Nanobody mutations against an Actinomycetes response regulator

Target, the response regulator: MTATPGRRLRIIIADDQASVRQGLELLLGALPDFDVVAAAADGRQAVDQVAEHHPDAILLDLHMPVMDGVEATRILTAEHPEVAIVVLTTYFDDASVLDALRGGARSYLTKDADRKDIAHALRAAADGLAVFDPRVHAALLSA

Starting binder, a nanobody (VHH): QVQLQESGGGLVQAGGSLRLSCAASGNSISRYIMGWYRQAPGKEREFVAAITSDGTAYYADSVKGRFTISRDNAKNTVYLQMNSLKPEDTAVYYCASLLGGYWGQGTQVTVSS

Computed backbone of the complex, before any changes:
């Protein structure tokens, strides 16, 4: 019996570095249950692409030009509350992670994430669940 | 923190080979998705290859079949074997974590026609 329906998880990748976007598109696109439907180079593009494509989730870098990921998170939460937001952080103690979580982001990934970690976070977020790194969670509680 | 240092670049004739190395220090890179990126003059930096923590490799179409990324976690090092080099492969090559948290300084590869 096949356990998987034919539907793929539709995601958007937003990161200001073209090389990072290209690599992530390749890695996630190789997974049979993922469909990278668009990519964005800044927070404004991220908001526009979500409105156009209606993804299940967005992998959103916090530090982007034009509109950063914190501001993009607030807009997306207000205008597209059904879209799960998973933020990317360089460090678990980044204050912008806390701001994004307060703004509506479902969860986050750190720079040591592997493909399995990225895929797990996106799947869980689309299902309405959060995946927490204990170090970031502890920082949230002590703030 | 992780510091990355590339080596092995140089001048090579078209059709030749080079092997780039990326030595990491300060902390282990064994959990990271590591990659190679390149930037030709006047162009944006572009993805070349990536390798997951368990050793699965991914390649840009332009290098597939010619380049091989590998890692040796015991040596905290990532490699890029570049075969059948073409003049359009001329660029500064960077070792980096895929999510962009750590970048090396780059090593020049020049392929003469």
């Amino acid at each position: 019996m096949t356990a998987t329906p034919g539907r793929r998880l539709r995601i958007i990748i937003a990161d200001d570095q073209a090389s990072v976007r290209q690599g992530l598109e390749l890695l996630l696109g190789a997974l049979p249950d993922f469909d990278v439907v668009a990519a964005a180079a800044d927070g404004r593009q991220a908001v526009d692409q979500v409105a156009e494509h209606h993804p299940d989730a967005i992998l959103l870098d916090l530090h982007m030009p034009v509109m950063d990921g914190v501001e993009a998170t607030r807009i997306l939460t207000a205008e597209h509350p059904e879209v799960a937001i998973v933020v990317l952080t360089t460090y678990f103690d980044d204050a912008s992670v806390l701001d994004a979580l307060r703004g509506g982001a479902r969860s986050y990934l750190t720079k040591d994430a592997d493909r399995k970690d990225i895929a797990h976070a996106l799947r869980a977020a689309a299902d309405g669940l959060a995946v927490f790194d204990p170090r970031v969670h502890a920082a949230l509680l002590s703030a | 923190q992780v510091q990355l240092q590339e080596s092995g670049g140089g001048l090579v004739q078209a059709g030749g080979s080079l092997r780039l190395s990326c030595a990491a220090s300060g902390n282990s890179i064994s959990r990271y998705i590591m990659g190679w990126y390149r930037q030709a003059p006047g162009k944006e930096r572009e993805f070349v290859a990536a390798i997951t923590s368990d050793g699965t490799a991914y390649y840009a179409d332009s290098v597939k079949g010619r380049f091989t990324i590998s890692r040796d976690n015991a040596k905290n090092t990532v490699y890029l074997q570049m075969n059948s080099l073409k003049p359009e492969d001329t660029a500064v090559y960077y070792c980096a974590s895929l999510l962009g948290g750590y970048w090396g300084q780059g090593t020049q590869v020049t392929v003469s026609s």

The site spans target helices and the loop at K111 to D114. Initially, binder Y32 and I33 (CDR1) and S53 (CDR2) meet that loop, while Y58 (CDR2) lies against target L26, L27 and R115. Binder L98 and L99 (CDR3) and framework Y37 and F47 face the helical stretch from target S19 to L27. Numbering is sequential along each chain, not an antibody scheme.

Nothing here is measured: all structures and effects on binding are computed predictions. Each design mutates the parent sequence, meaning the best binder so far.

1. What is the net effect on binding of T52→S with L98→W? Prediction: a large net loss. In the parent sequence, binder L98 rests on target G23 and L27, while T52 grazes target L27, D114 and R115. The variant cannot be placed reliably. Tryptophan may be too bulky here, but this design does not separate the mutations, and both are dropped.

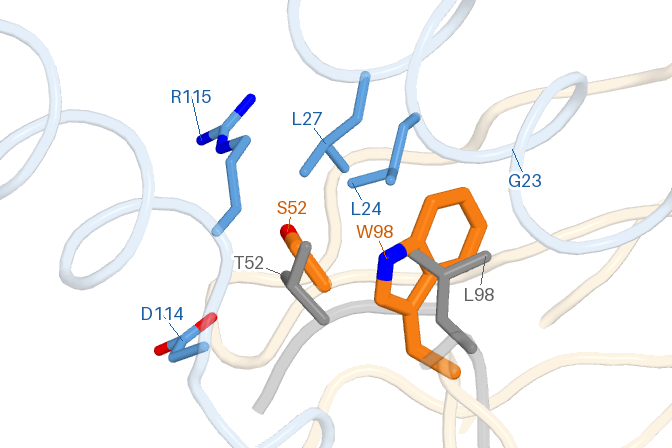
L98→W and T52→S near target G23, L27, D114 and R115, with old side chains gray, new ones orange and target residues blue. Throughout, dashed lines are the polar contacts of just the one model drawn; only those that persist from model to model count as bonds in the text.

2. Is binding lost with R31→N and T52→S? Prediction: no, it is preserved. Both positions start with only faint contacts and end up just brushing target D114, while binder D54 gains a salt bridge to target R115. Serine seems tolerated at 52, which points to tryptophan as the problem in design 1. The parent sequence stays.

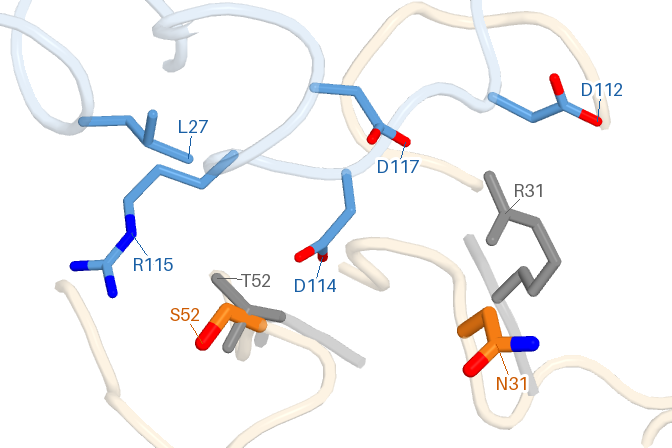
R31→N and T52→S near target D112, D114 and R115.

3. Is the variant with Y32→R and T52→D a weaker or stronger partner for the target? Prediction: stronger, it appears. Binder position 32 goes from packing against target D112 to light contact, while D52 replaces threonine's glancing contacts with a salt bridge to target R115. That charge pairing plausibly helps, although neither mutation is tested alone. Both enter the parent sequence.

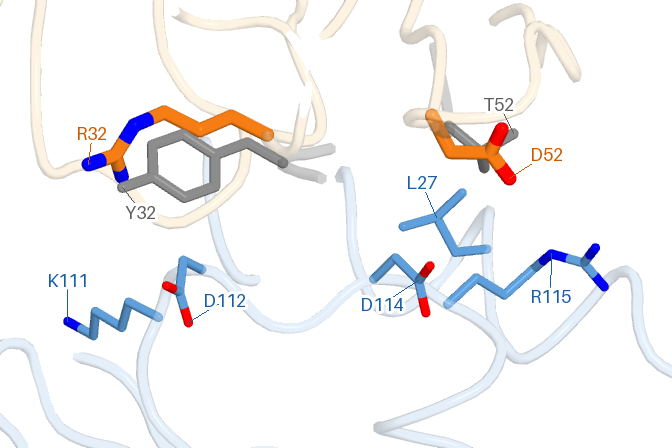
Y32→R and T52→D with target D112, D114 and R115.

4. What is the net effect on binding of R31→P with L98→Y? Prediction: a large net loss. Binder R31 only skims target D112 beforehand, whereas L98 sits against target G23 and L27. No dependable complex emerges for the variant. Proline might distort CDR1, or tyrosine might fit the nonpolar patch poorly. Neither is kept.

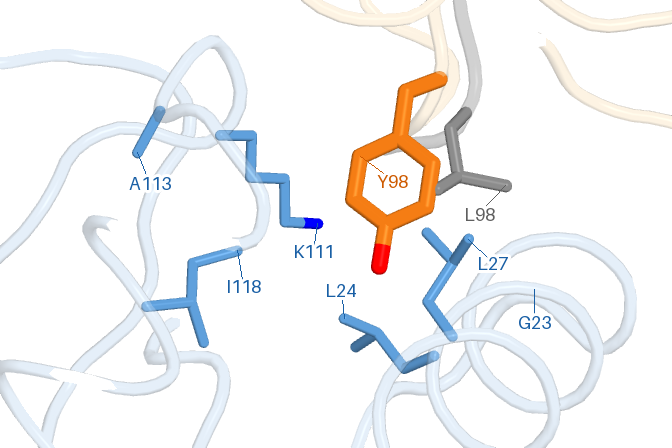
L98→Y beside target G23, L24 and L27.

5. Is binding lost with D52→S and T56→S? Prediction: yes, binding declines. Binder position 52 gives up its salt bridge to target R115, and position 56, previously without a stable contact, merely brushes that arginine. Binder S53 gains a backbone hydrogen bond to target D114, but D54 loses a salt bridge to target K116. Lost charge pairing is the likely cost, and the parent sequence stands.

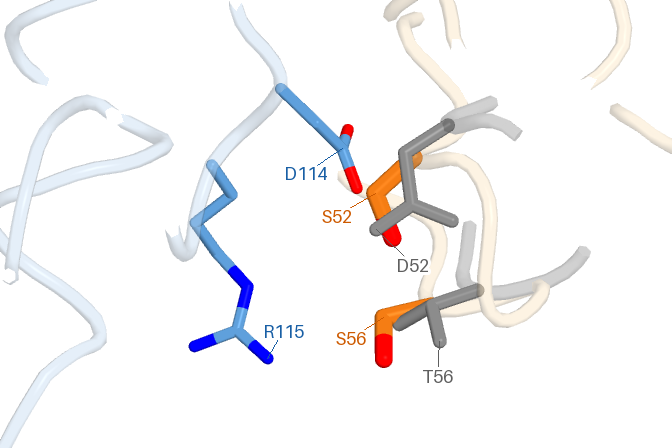
D52→S and T56→S near target D114 and R115.

6. Is the G101→T variant a weaker or stronger partner? Prediction: apparently neither. Binder G101 in CDR3 has no lasting contact, and threonine only just reaches target T90 and K111. The position seems to have room for a side chain but little use for this one, so glycine stays.

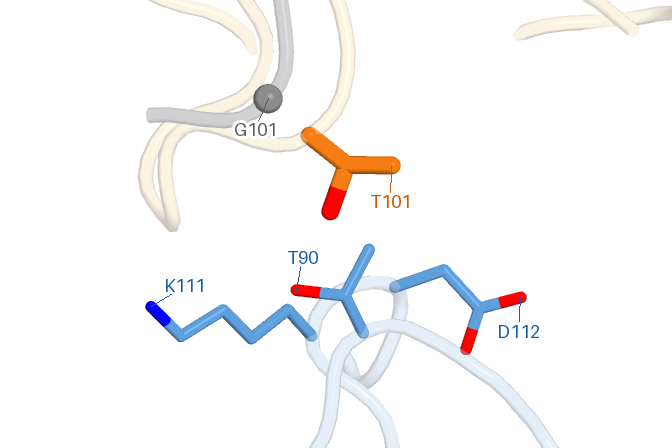
G101→T near target T90, K111 and D112.

7. What is the net effect on binding of Y58→R with L99→S? Prediction: a large net loss. Binder Y58 lies on target L26, L27 and R115 and hydrogen bonds to the last, while L99 nestles against target L24 and K111. The variant's placement is uncertain. Arginine could repel target R115, and serine removes hydrophobic surface, so either may be responsible. Both are discarded.

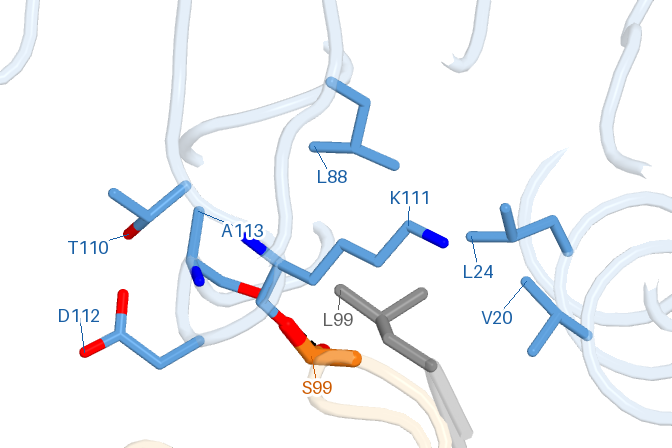
L99→S among target V20, L24 and K111.

8. Is binding lost with R32→K and L99→N? Prediction: yes, it declines sharply. Binder R32 has only slight contact with target D112, and lysine conserves its charge. Asparagine, however, puts a polar amide where leucine meets target L24 and K111. That makes position 99 the likelier cause, though there is no trustworthy structure to confirm it. The parent sequence is unchanged.

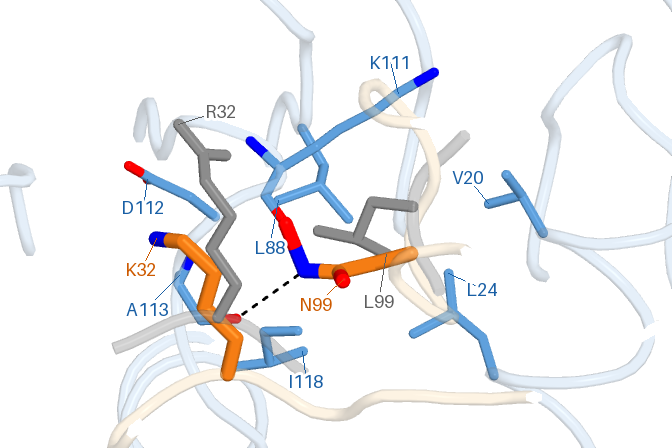
L99→N and R32→K with target V20, L24, K111 and D112.

9. Is the variant with L98→Y alone a weaker or stronger partner? Prediction: much weaker, it appears. Leucine's fit against target G23 and L27 gives way to no reliable arrangement. Burying tyrosine's hydroxyl on this nonpolar surface may be costly. The mutation is rejected, and it could account for design 4 without any effect from proline.

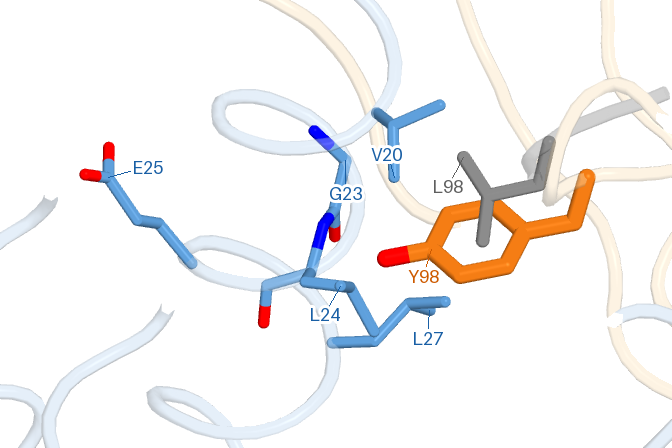
L98→Y facing target V20, G23, L24 and L27.

10. What is the net effect on binding of R31→K? Prediction: essentially none. Binder position 31 trades a faint contact with target D112 for one with target D114. The binder also loses the S53 hydrogen bond to target D114 and the D54 salt bridge to target K116, and the contacts do not explain why this costs so little. Arginine is retained.

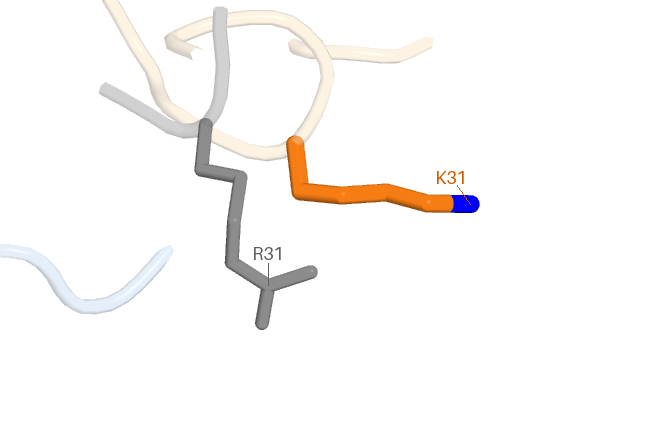
R31→K, with no target residue near enough to draw.

11. Is binding lost with D54→S and L99→I? Prediction: yes, binding declines. Binder position 54 loses its salt bridge to target K116 and only grazes target D114. Isoleucine at 99 settles against target A113 in place of L24 and K111. The missing charge, the differently branched side chain or both may matter. Neither mutation is carried forward.

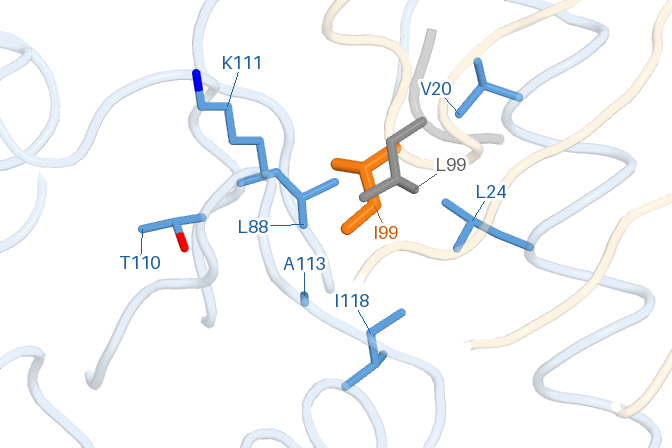
L99→I among target L24, K111 and A113.

12. Is the variant with T56→I and L98→F a weaker or stronger partner? Prediction: stronger, it appears. Binder F98 keeps leucine's contacts with target G23 and L27 and adds target L24. Binder I56 makes a new, marginal contact with target R115, and Y58 leaves target L26. Phenylalanine, smaller than tryptophan and lacking tyrosine's hydroxyl, may suit the nonpolar patch, though I56 could contribute. Both join the parent sequence.

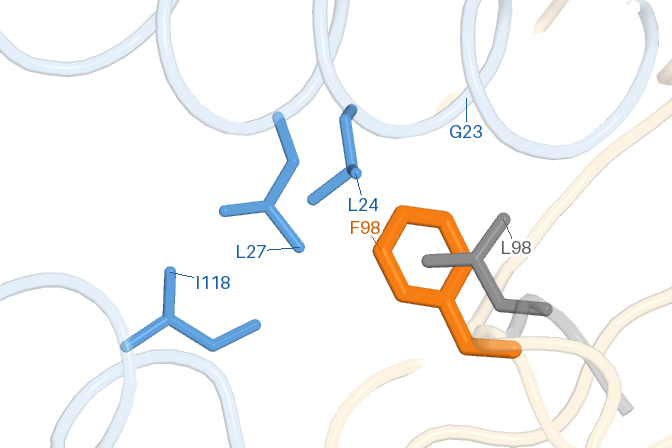
L98→F beside target G23, L24 and L27.

13. What is the net effect on binding of R32→Y? Prediction: a net loss. In the current parent sequence, binder R32 forms a salt bridge with target D112, whereas tyrosine simply rests against it. This single reversal suggests that the aspartate is better matched by a positive charge than by a ring. R32 stays.

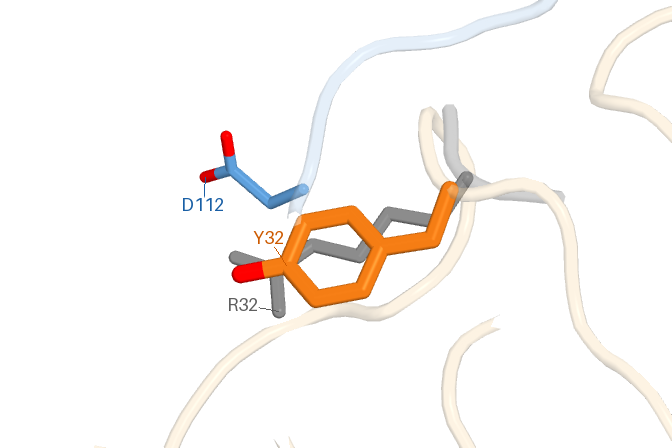
R32→Y next to target D112.

14. Is binding lost with G100→Q? Prediction: no, it is gained. Binder G100 skims target Q17 and V20, while glutamine hydrogen bonds to the backbone of target K111. The nanobody also shifts: its R31 gains a salt bridge to target D117, and its I33 and Y58 reach target L26. In exchange, binder I33 leaves target D114 and R115, and binder Y37 leaves target S19. The benefit may come from both the bond and the repositioning. Q100 enters the parent sequence.

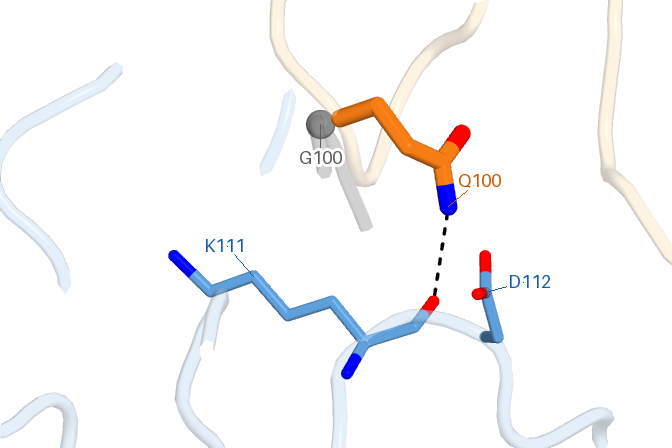
G100→Q near target K111 and D112.

15. Is the variant with D54→S and Q100→G a weaker or stronger partner? Prediction: much weaker, it appears. Binder D54, now paired with target R115, becomes a serine without stable contacts, and glycine gives up the bond to target K111, only brushing target Q17 and V20. The nanobody moves again: its R31 loses target D117, its R32 leans on target D112, and its I33 slides from target L26 and L27 to D114 and R115. Losing both polar anchors probably explains the decline, and the parent sequence stands.

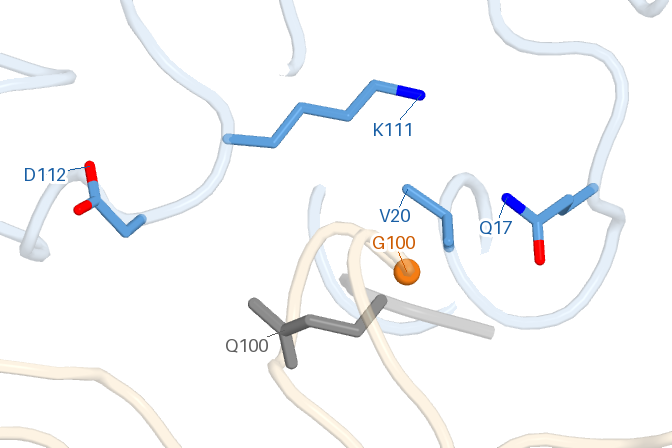
Q100→G with target Q17, V20, K111 and D112.

The best overall is design 14, which carries Y32→R, T52→D, T56→I, L98→F and G100→Q. It is predicted to bind far better than the starting nanobody, with a confidently modelled interface.

Final binder: QVQLQESGGGLVQAGGSLRLSCAASGNSISRRIMGWYRQAPGKEREFVAAIDSDGIAYYADSVKGRFTISRDNAKNTVYLQMNSLKPEDTAVYYCASFLQGYWGQGTQVTVSS

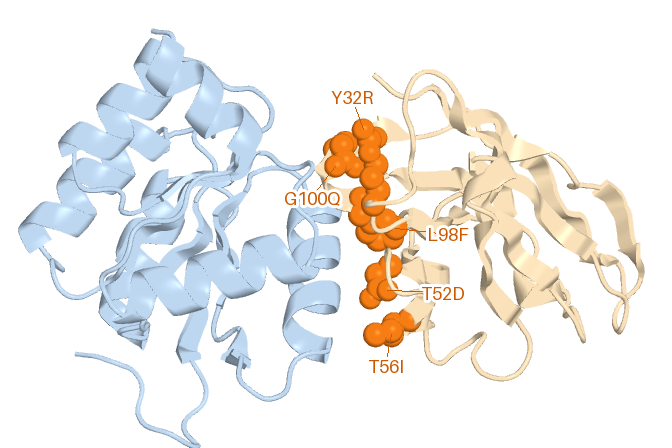
The whole final complex, with the target pale blue, the binder pale orange and side chains that differ from the start as orange spheres.

For this target, the predictions favor hydrophobic packing on the helix and matched charges beside it. In the final model, binder F98 lies on target S19, Q22 and G23, and binder L99 on target V20, G23 and L24. Binder I33, F47, Y58 and W103 extend that cover.

Around the target loop, the predictions favor arginine at binder position 32 opposite target D112, aspartates at binder 52 and 54 opposite target R115, and glutamine at binder 100 to reach the backbone of target K111. Binder R31 finishes paired with target D114 and D117, although it tolerates substitution in earlier designs, as does binder G101.

The clearest things to avoid in the binder are tyrosine at 98, probably tryptophan there too, and a return to tyrosine at 32. Replacing L99 with a polar residue or isoleucine, putting arginine at 58 and removing either aspartate also accompany weaker predicted binding, though each is seen only alongside another mutation.